Student: The target is an M15 family metallopeptidase from Oceanospirillales.

Its sequence is: MPYMFAGRSLLRMQGVHPILTQCATEALERSHYDMTIPWMGGCRTPEQQKEIFDRGASKADGVEKISNHQTGMALDIEPVGYNAKEPDRKYLASARNHFAQQMFNAFADMKARGNVPAGMSLHWGGLWGSTGWDKPHWELREQ

The starting antibody Fv is: VH: EVQLQESGAELMKPGASVKISCKATGYTSPEFDMEWIKQRPGHSLEWIGEIDADYDEEYYNEKVKGKVTFTADASSNTAYMQLSSLTSEDSAVYYCARKDNSNIYWGQGTTLTVSS VL: DIELTQSPATLSVTPGDSVSLSCRASQSVDFLLHWYQQKSHESPRLLIKYATRLASGIPSRFSGSGSGTDFTLSINSVETEDFGVYFCQQVNKSPFTFGGGTKLDIK

Modelled complex:
């Protein structure tokens, strides 16, 4: 059953790089789990980034170290229900891992169609470090 | 199946206020997000805005600033749109719309007529 | 605001004809464009999502194409149930504006 992003997620994706938003929409259509863009998961102002830094949710302060969310090169994506008071950790892990497979598959298909500029690559925060310390985070990098 | 049931037609005087309701049934997503759209006779559709009841966030088209207020009651799966200081320009059909899974569902429309 | 211009305003056809309806955006909306059908006295119905993806329950005679600023809705072999008004909507940047519509009439 294909999913689509709700209007609230579309509002949050405003200003995000079109390759990243297209990848996310195609991945969601393939996903067995419904996904949403969390609050401040799209483009951020320096003030919004500083707020996230002050809470300890990012290593970028928005001024001296610029987050990829500020440039539109990043997007956070979470399973629907991620913000429940007692989140189901097994569900969250399964949904995130499954969605990551769909993200990489969609990106590869976009590359095969010629829709991705040469040297552009997709990166997932769920593969960072030994623990995958930024599991909602997706970003594009140019080489 | 998802159904959006709007409140009935309204005949109002200029200067009054009206509250249109939109009740959702049969949807499977736990997220509560509702869009509102206006259609005047002989005009296109106009996006009024959206309420995200899960985060208590409201987004309005600048053109309706001060005219429209969105609220919601999650326990009854009902969204509301209040229009204030009614004028003849507010005479239109008002739709609610909501995503569920792969589709966007629309209410049946609420006809608002503002006449002196 | 992003302005969407639909053309033609009215299109008269005989059932069985194939038609194309145009939607042009004042600035790029990438692939973030939906198409709707509105029959007389009914609410709109989603036809095409994200410029090219057929919505659930929509006949395969409908298709969408385009990206960026120029978009097309195509109906292969129009049926009598297809006449009504067709709207495009961009969902790239709020307010999520609609085009002026194309009325499809039976000749």
């Amino acid at each position: 059953m294909p999913y689509m992003f709700a209007g609230r997620s579309l509002l949050r994706m405003q200003g995000v790089h079109p390759i990243l938003t297209q990848c996310a929409t195609e991945a969601l259509e393939r996903s067995h789990y419904d996904m949403t863009i969390p609050w401040m998961g799209g483009c951020r102002t320096p003030e919004q980034q500083k707020e996230i830094f002050d809470r300890g949710a990012s290593k970028a302060d928005g001024v001296e170290k610029i987050s990829n969310h500020q440039t539109g090169m990043a997007l956070d994506i979470e399973p629907v229900g991620y913000n429940a008071k007692e989140p189901d950790r097994k569900y969250l892990a399964s949904a995130r891992n499954h969605f990551a497979q769909q993200m990489f598959n969609a990106f590869a298909d976009m590359k095969a169609r010629g829709n991705v500029p040469a040297g552009m690559s997709l990166h997932w925060g769920g593969l960072w470090g030994s623990t995958g310390w930024d599991k909602p985070h997706w970003e594009l990098r140019e080489q | 199946e998802v159904q959006l049931q709007e409140s009935g037609a309204e005949l109002m005087k200029p200067g009054a206020s009206v509250k249109i309701s939109c009740k959702a049934t049969g949807y499977t997503s736990p997220e509560f997000d509702m869009e509102w759209i206006k259609q005047r006779p002989g005009h296109s559709l106009e996006w009024i805005g959206e309420i995200d009841a899960d985060y208590d966030e409201e987004y309005y088209n600048e053109k309706v600033k001060g005219k429209v207020t969105f609220t919601a009651d999650a326990s009854s799966n009902t969204a509301y749109m209040q229009l204030s200081s009614l004028t003849s320009e507010d005479s239109a059909v008002y739709y609610c719309a909501r995503k569920d899974n792969s589709n966007i569902y629309w209410g049946q429309g609420t006809t608002l007529t503002v006449s002196s | 605001d992003i302005e969407l211009t639909q053309s033609p305003a009215t299109l008269s056809v005989t059932p069985g004809d194939s038609v194309s309806l145009s939607c042009r955006a004042s600035q790029s909306v990438d692939f973030l464009l939906h198409w709707y059908q509105q029959k007389s006295h009914e609410s709109p119905r989603l036809l095409i999502k994200y410029a090219t993806r057929l919505a659930s329950g929509i006949p395969s005679r409908f298709s969408g194409s385009g990206s960026g600023t120029d978009f097309t809705l195509s109906i292969n072999s129009v049926e009598t149930e297809d006449f009504g008004v067709y709207f495009c909507q961009q969902v790239n940047k709020s307010p999520f504006t609609f085009g002026g519509g194309t009325k499809l009439d039976i000749k």

Tutor: All structures and effects on binding discussed here are computed, not measured.

Student: With each chain numbered sequentially, H: and L: marking the antibody's heavy and light chains, and target residues unprefixed, what does H:E50Y + L:F31M do?

Tutor: Predicted affinity falls sharply. In the starting design, H:E50 lies against G7 and L11 and hydrogen-bonds to the R8 backbone, while L:F31 rests on Q22. The variant cannot be placed reliably on the target, so neither swap can be singled out. The starting design remains our template.

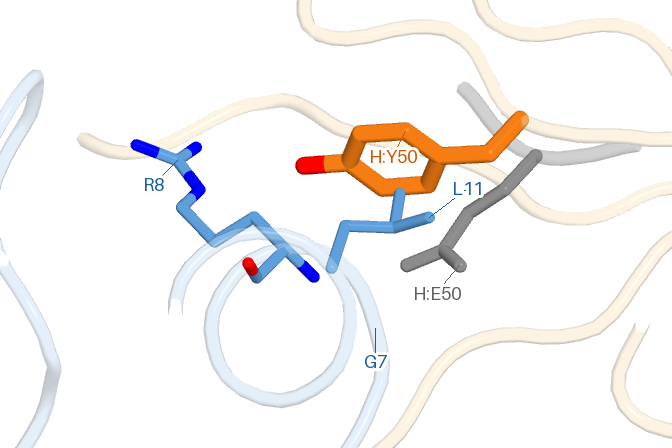
H:E50Y beside G7, R8 and L11, with the old side chain gray, the new one orange and target residues blue. In every panel, a dashed line is a polar contact in that particular model; the text follows the consensus of the predictions, so the two can differ.

Student: What about L:Y50D?

Tutor: It is predicted to be harmless, though no gain. The tyrosine touches M4 and T25 and hydrogen-bonds to the F5 backbone. Aspartate gives that up and puts a negative charge near E29. New light-chain contacts with P2 and T25 may compensate, although the heavy chain loses contacts with T36 and V80. The template is unchanged.

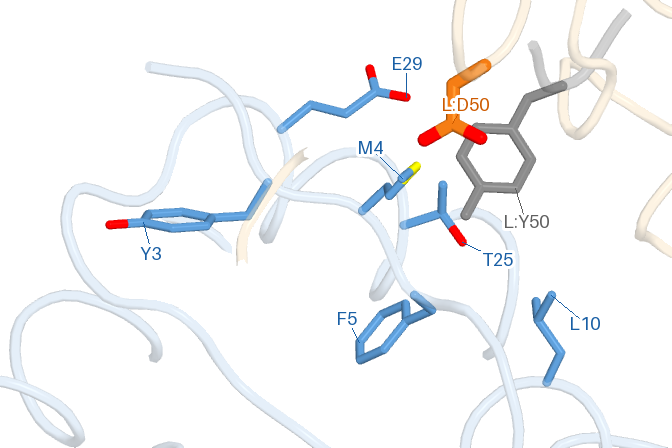
L:Y50D with target residues M4, F5, T25 and E29.

Student: How does L:D30Y fare?

Tutor: This swap is predicted to be very harmful and is dropped. L:D30 sits against P18. A large ring may not fit there, but with no trustworthy model of the new complex, that is a guess.

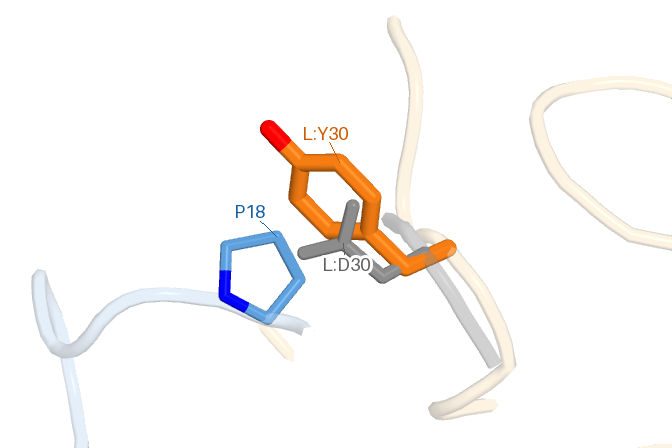
L:D30Y next to target residue P18.

Student: And H:N103Y, in the third heavy-chain loop?

Tutor: Predicted affinity hardly moves. The asparagine only grazes M4, and tyrosine finds no lasting contact. Elsewhere, contacts with P2, M4 and R8 appear, while the backbone hydrogen bond between H:N101 and M4 goes. The swap is not kept.

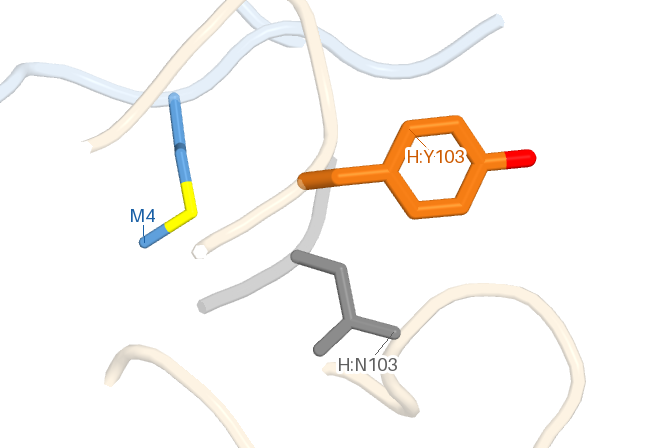
H:N103Y with target residue M4.

Student: What happens with L:K93G?

Tutor: Predicted affinity falls steeply, so the lysine stays. It only brushes Q14, and the variant has no dependable placement, so contacts don't explain the loss. Glycine might make the third light-chain loop too flexible.

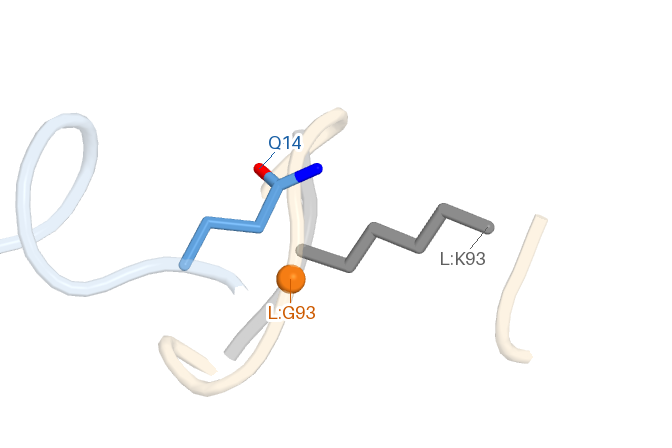
L:K93G near target residue Q14.

Student: Suppose the design carries H:E35D + H:N101D?

Tutor: The pair is predicted to be strongly harmful and is discarded. H:E35 scarcely reaches G7, whereas H:N101 touches M1 and Y3 and shares a backbone hydrogen bond with M4. How the variant would sit is uncertain. The shorter acid, the added charge or both could be responsible.

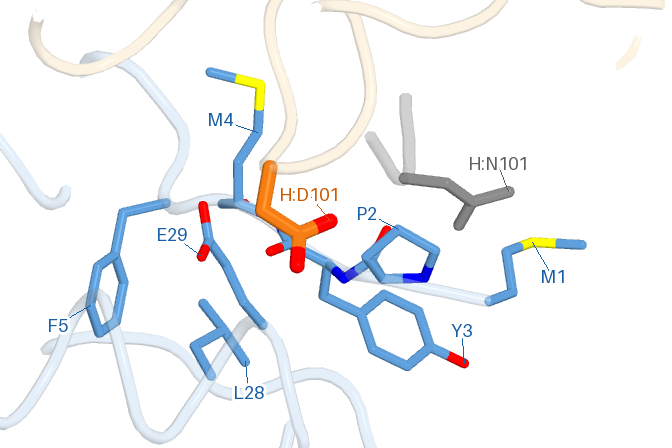
H:N101D laid onto the template's pose, near target residues M1, Y3, M4 and E29.

Student: What comes of H:N101A + L:F31Y?

Tutor: Predicted affinity rises, and this design becomes the template. H:A101 loses the M1 contact but keeps Y3 and the backbone bond to M4. Where L:F31 only rests on Q22, tyrosine lies along T21, Q22 and T25, hydrogen-bonding to both threonines and to the backbone of T21 and Q22. Contacts with P2, M4 and R8 also form elsewhere. A ring bearing a hydroxyl plausibly suits this polar helix face, but the swaps arrive together, so neither gets sole credit.

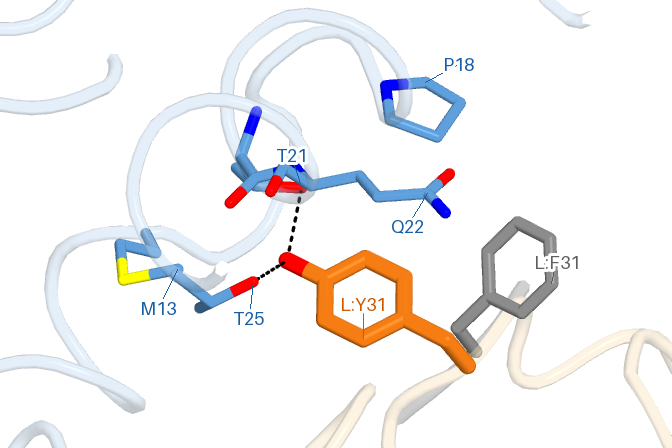
L:F31Y beside target residues T21, Q22 and T25.

Student: What does L:F96W do on that template?

Tutor: It is predicted to be helpful and is carried forward. Phenylalanine in this third light-chain loop meets the target's L10 and L11. Tryptophan keeps both and also reaches Q14, although H:E50 stops packing against R8. The larger ring probably covers this hydrophobic patch more fully.

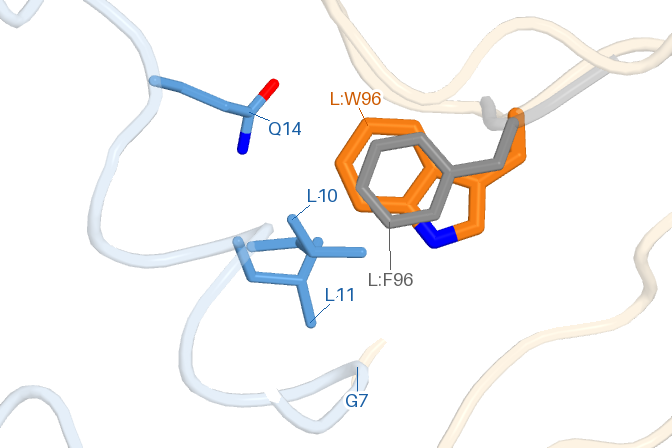
L:F96W with target residues L10, L11 and Q14.

Student: How about H:S29G + H:Y59F?

Tutor: There is a large fall in predicted affinity, and neither swap is kept. The contacts say little about why: H:S29 loses only a glancing touch on V80, and phenylalanine meets L11 as H:Y59 does. A looser first heavy-chain loop or the missing hydroxyl might matter.

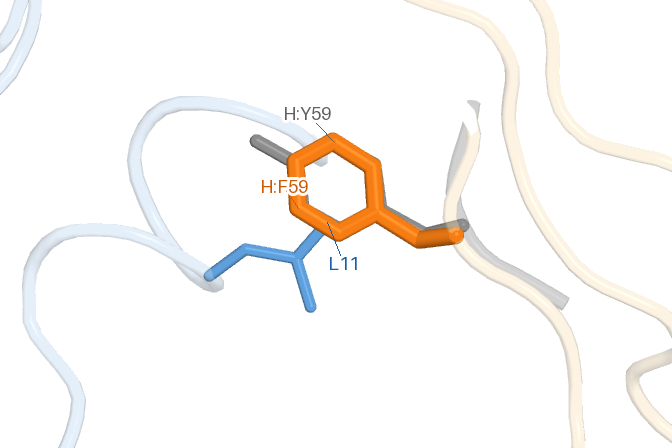
H:Y59F beside target residue L11.

Student: And H:E50I + H:K99S?

Tutor: Together they are predicted to be harmless, with no advantage, so the template stands. Isoleucine lies against G7, R8 and L11, without glutamate's hydrogen bond to the R8 backbone. H:K99 contacts M4, F5 and A6, bonds to the M4 backbone and forms a salt bridge with D34, while serine merely skims A6 and G7. Contacts with V80, N83 and E26 disappear elsewhere. Either the lost interactions are worth little, or one swap offsets the other.

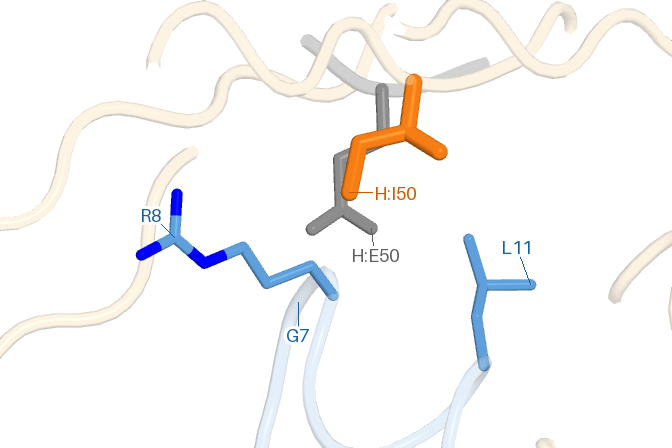
H:E50I with target residues G7, R8 and L11.

Student: What is the effect of H:D52W?

Tutor: Predicted affinity rises, and the swap joins the template. Aspartate in this second heavy-chain loop forms salt bridges with R8 and R12. Tryptophan instead spreads over R8, L11 and R12, while H:D33 picks up a salt bridge to R8. H:E50 loses its bond to the R8 backbone, and H:Y55 its contacts with W39 and Y82. Arginine offers a long chain and a flat, charged end, both good partners for a ring, so broader packing may outweigh those losses.

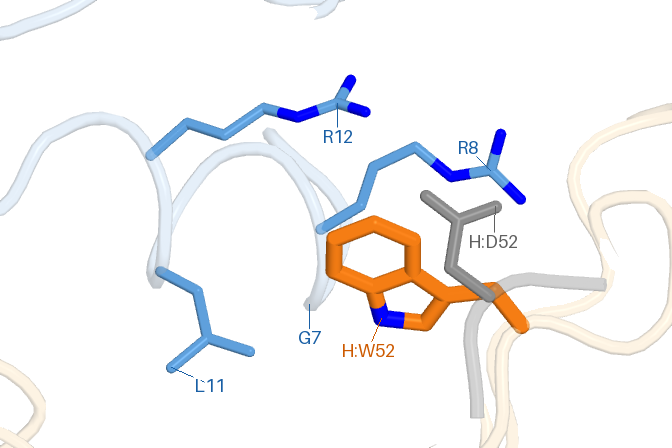
H:D52W among target residues R8, L11 and R12.

Student: Where does L:R53K + L:S94T lead?

Tutor: To about the same predicted affinity. L:R53 has a salt bridge with E29, while lysine makes no stable contact in this design. Threonine preserves the hydrogen bonds of L:S94 to Q14 and adds packing against L11 and Q14. The effects may cancel or both be small, and the pair is not adopted.

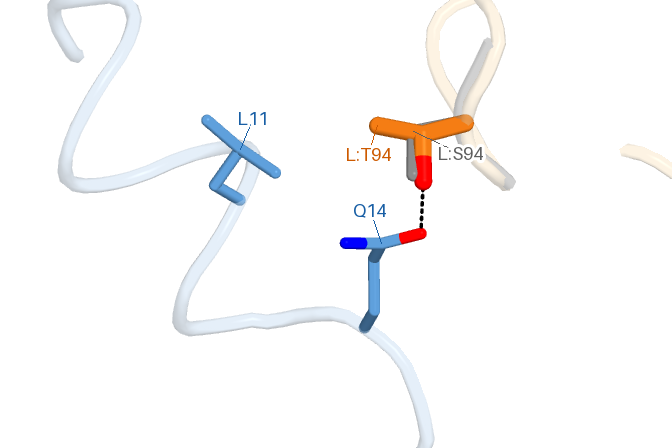
L:S94T beside target residues L11 and Q14.

Student: What about L:L54S?

Tutor: It is predicted to be harmless. Neither leucine nor serine engages the target consistently, which probably explains the indifference. The template keeps leucine.

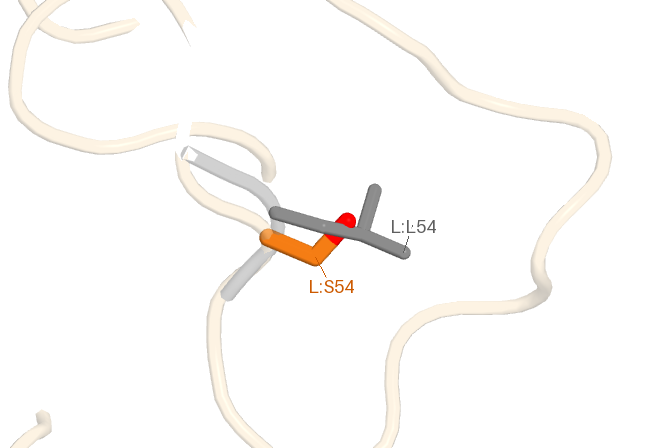
L:L54S, with no target residue close enough to draw.

Student: How does L:D30N + L:R53K compare?

Tutor: Predicted affinity stays level, and the template is retained. Asparagine rests on P18 as aspartate does, and lysine touches E29 without the salt bridge. Set beside L:D30Y, this suggests that size matters more than charge at L:30.

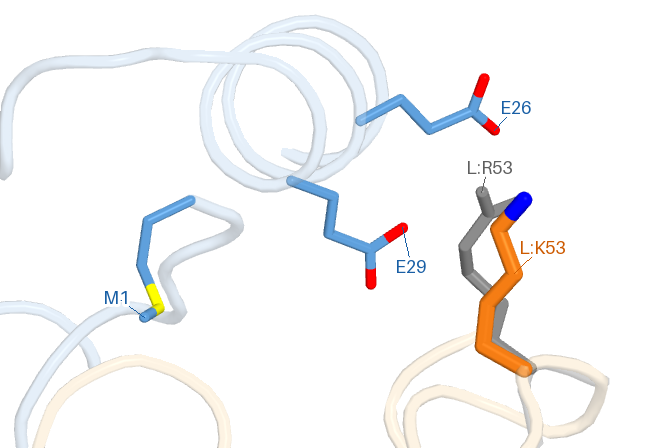
L:R53K, from the paired swap, with target residues M1, E26 and E29.

Student: And L:R53K alone?

Tutor: It is predicted to be harmless but no improvement, so arginine stays. Lysine again touches E29 without forming the salt bridge. That bridge seems to contribute little, perhaps because water competes for both charges.

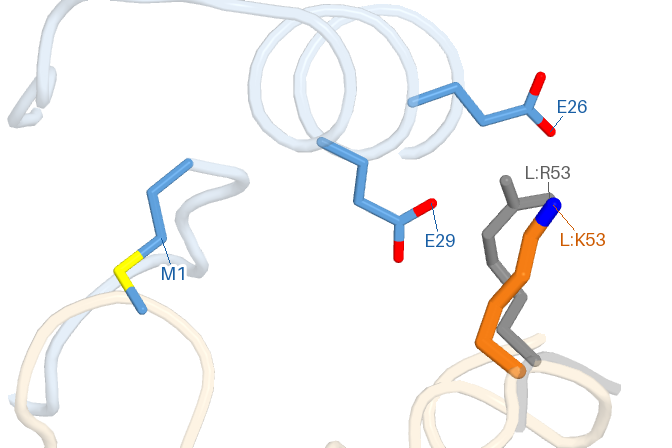
L:R53K as a single swap, with target residues M1, E26 and E29.

Student: Which design is best overall?

Tutor: The one carrying H:D52W + H:N101A + L:F31Y + L:F96W. Its predicted affinity is far above that of the start, and its interface is modelled with confidence.

Its sequence is: VH: EVQLQESGAELMKPGASVKISCKATGYTSPEFDMEWIKQRPGHSLEWIGEIWADYDEEYYNEKVKGKVTFTADASSNTAYMQLSSLTSEDSAVYYCARKDASNIYWGQGTTLTVSS VL: DIELTQSPATLSVTPGDSVSLSCRASQSVDYLLHWYQQKSHESPRLLIKYATRLASGIPSRFSGSGSGTDFTLSINSVETEDFGVYFCQQVNKSPWTFGGGTKLDIK

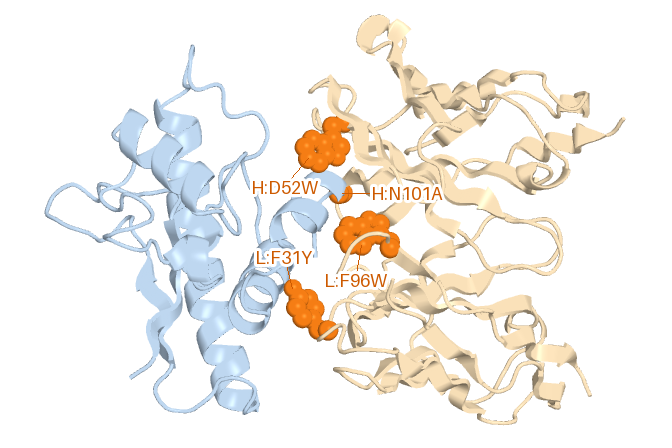
The whole final complex, with the target pale blue, the binder pale orange and side chains that differ from the start as orange spheres.

Student: So what does this target want from a binder?

Tutor: The predictions favor aromatic side chains at particular places on its helices. Tryptophan at H:52 covers R8, L11 and R12, and tryptophan at L:96 covers L10, L11 and Q14, each supported by a single swap. Tyrosine at L:31, hydrogen-bonding along T21, Q22 and T25, is favored in combination with a small alanine at H:101, which keeps the backbone bond to M4. In the best model, the acids H:E31, H:D33 and H:D54 also pair with R8.

Not every salt bridge appears necessary: the one from L:R53 to E29 can go with little predicted change. Nor is bulk welcome everywhere. The predictions argue against tyrosine at L:30 and glycine at L:93, and against the pairs H:E50Y + L:F31M, H:E35D + H:N101D and H:S29G + H:Y59F, where the blame cannot be divided. They favor keeping L:30 small and L:93 as lysine, with broad rings over the target's leucines and arginines and acidic partners around R8.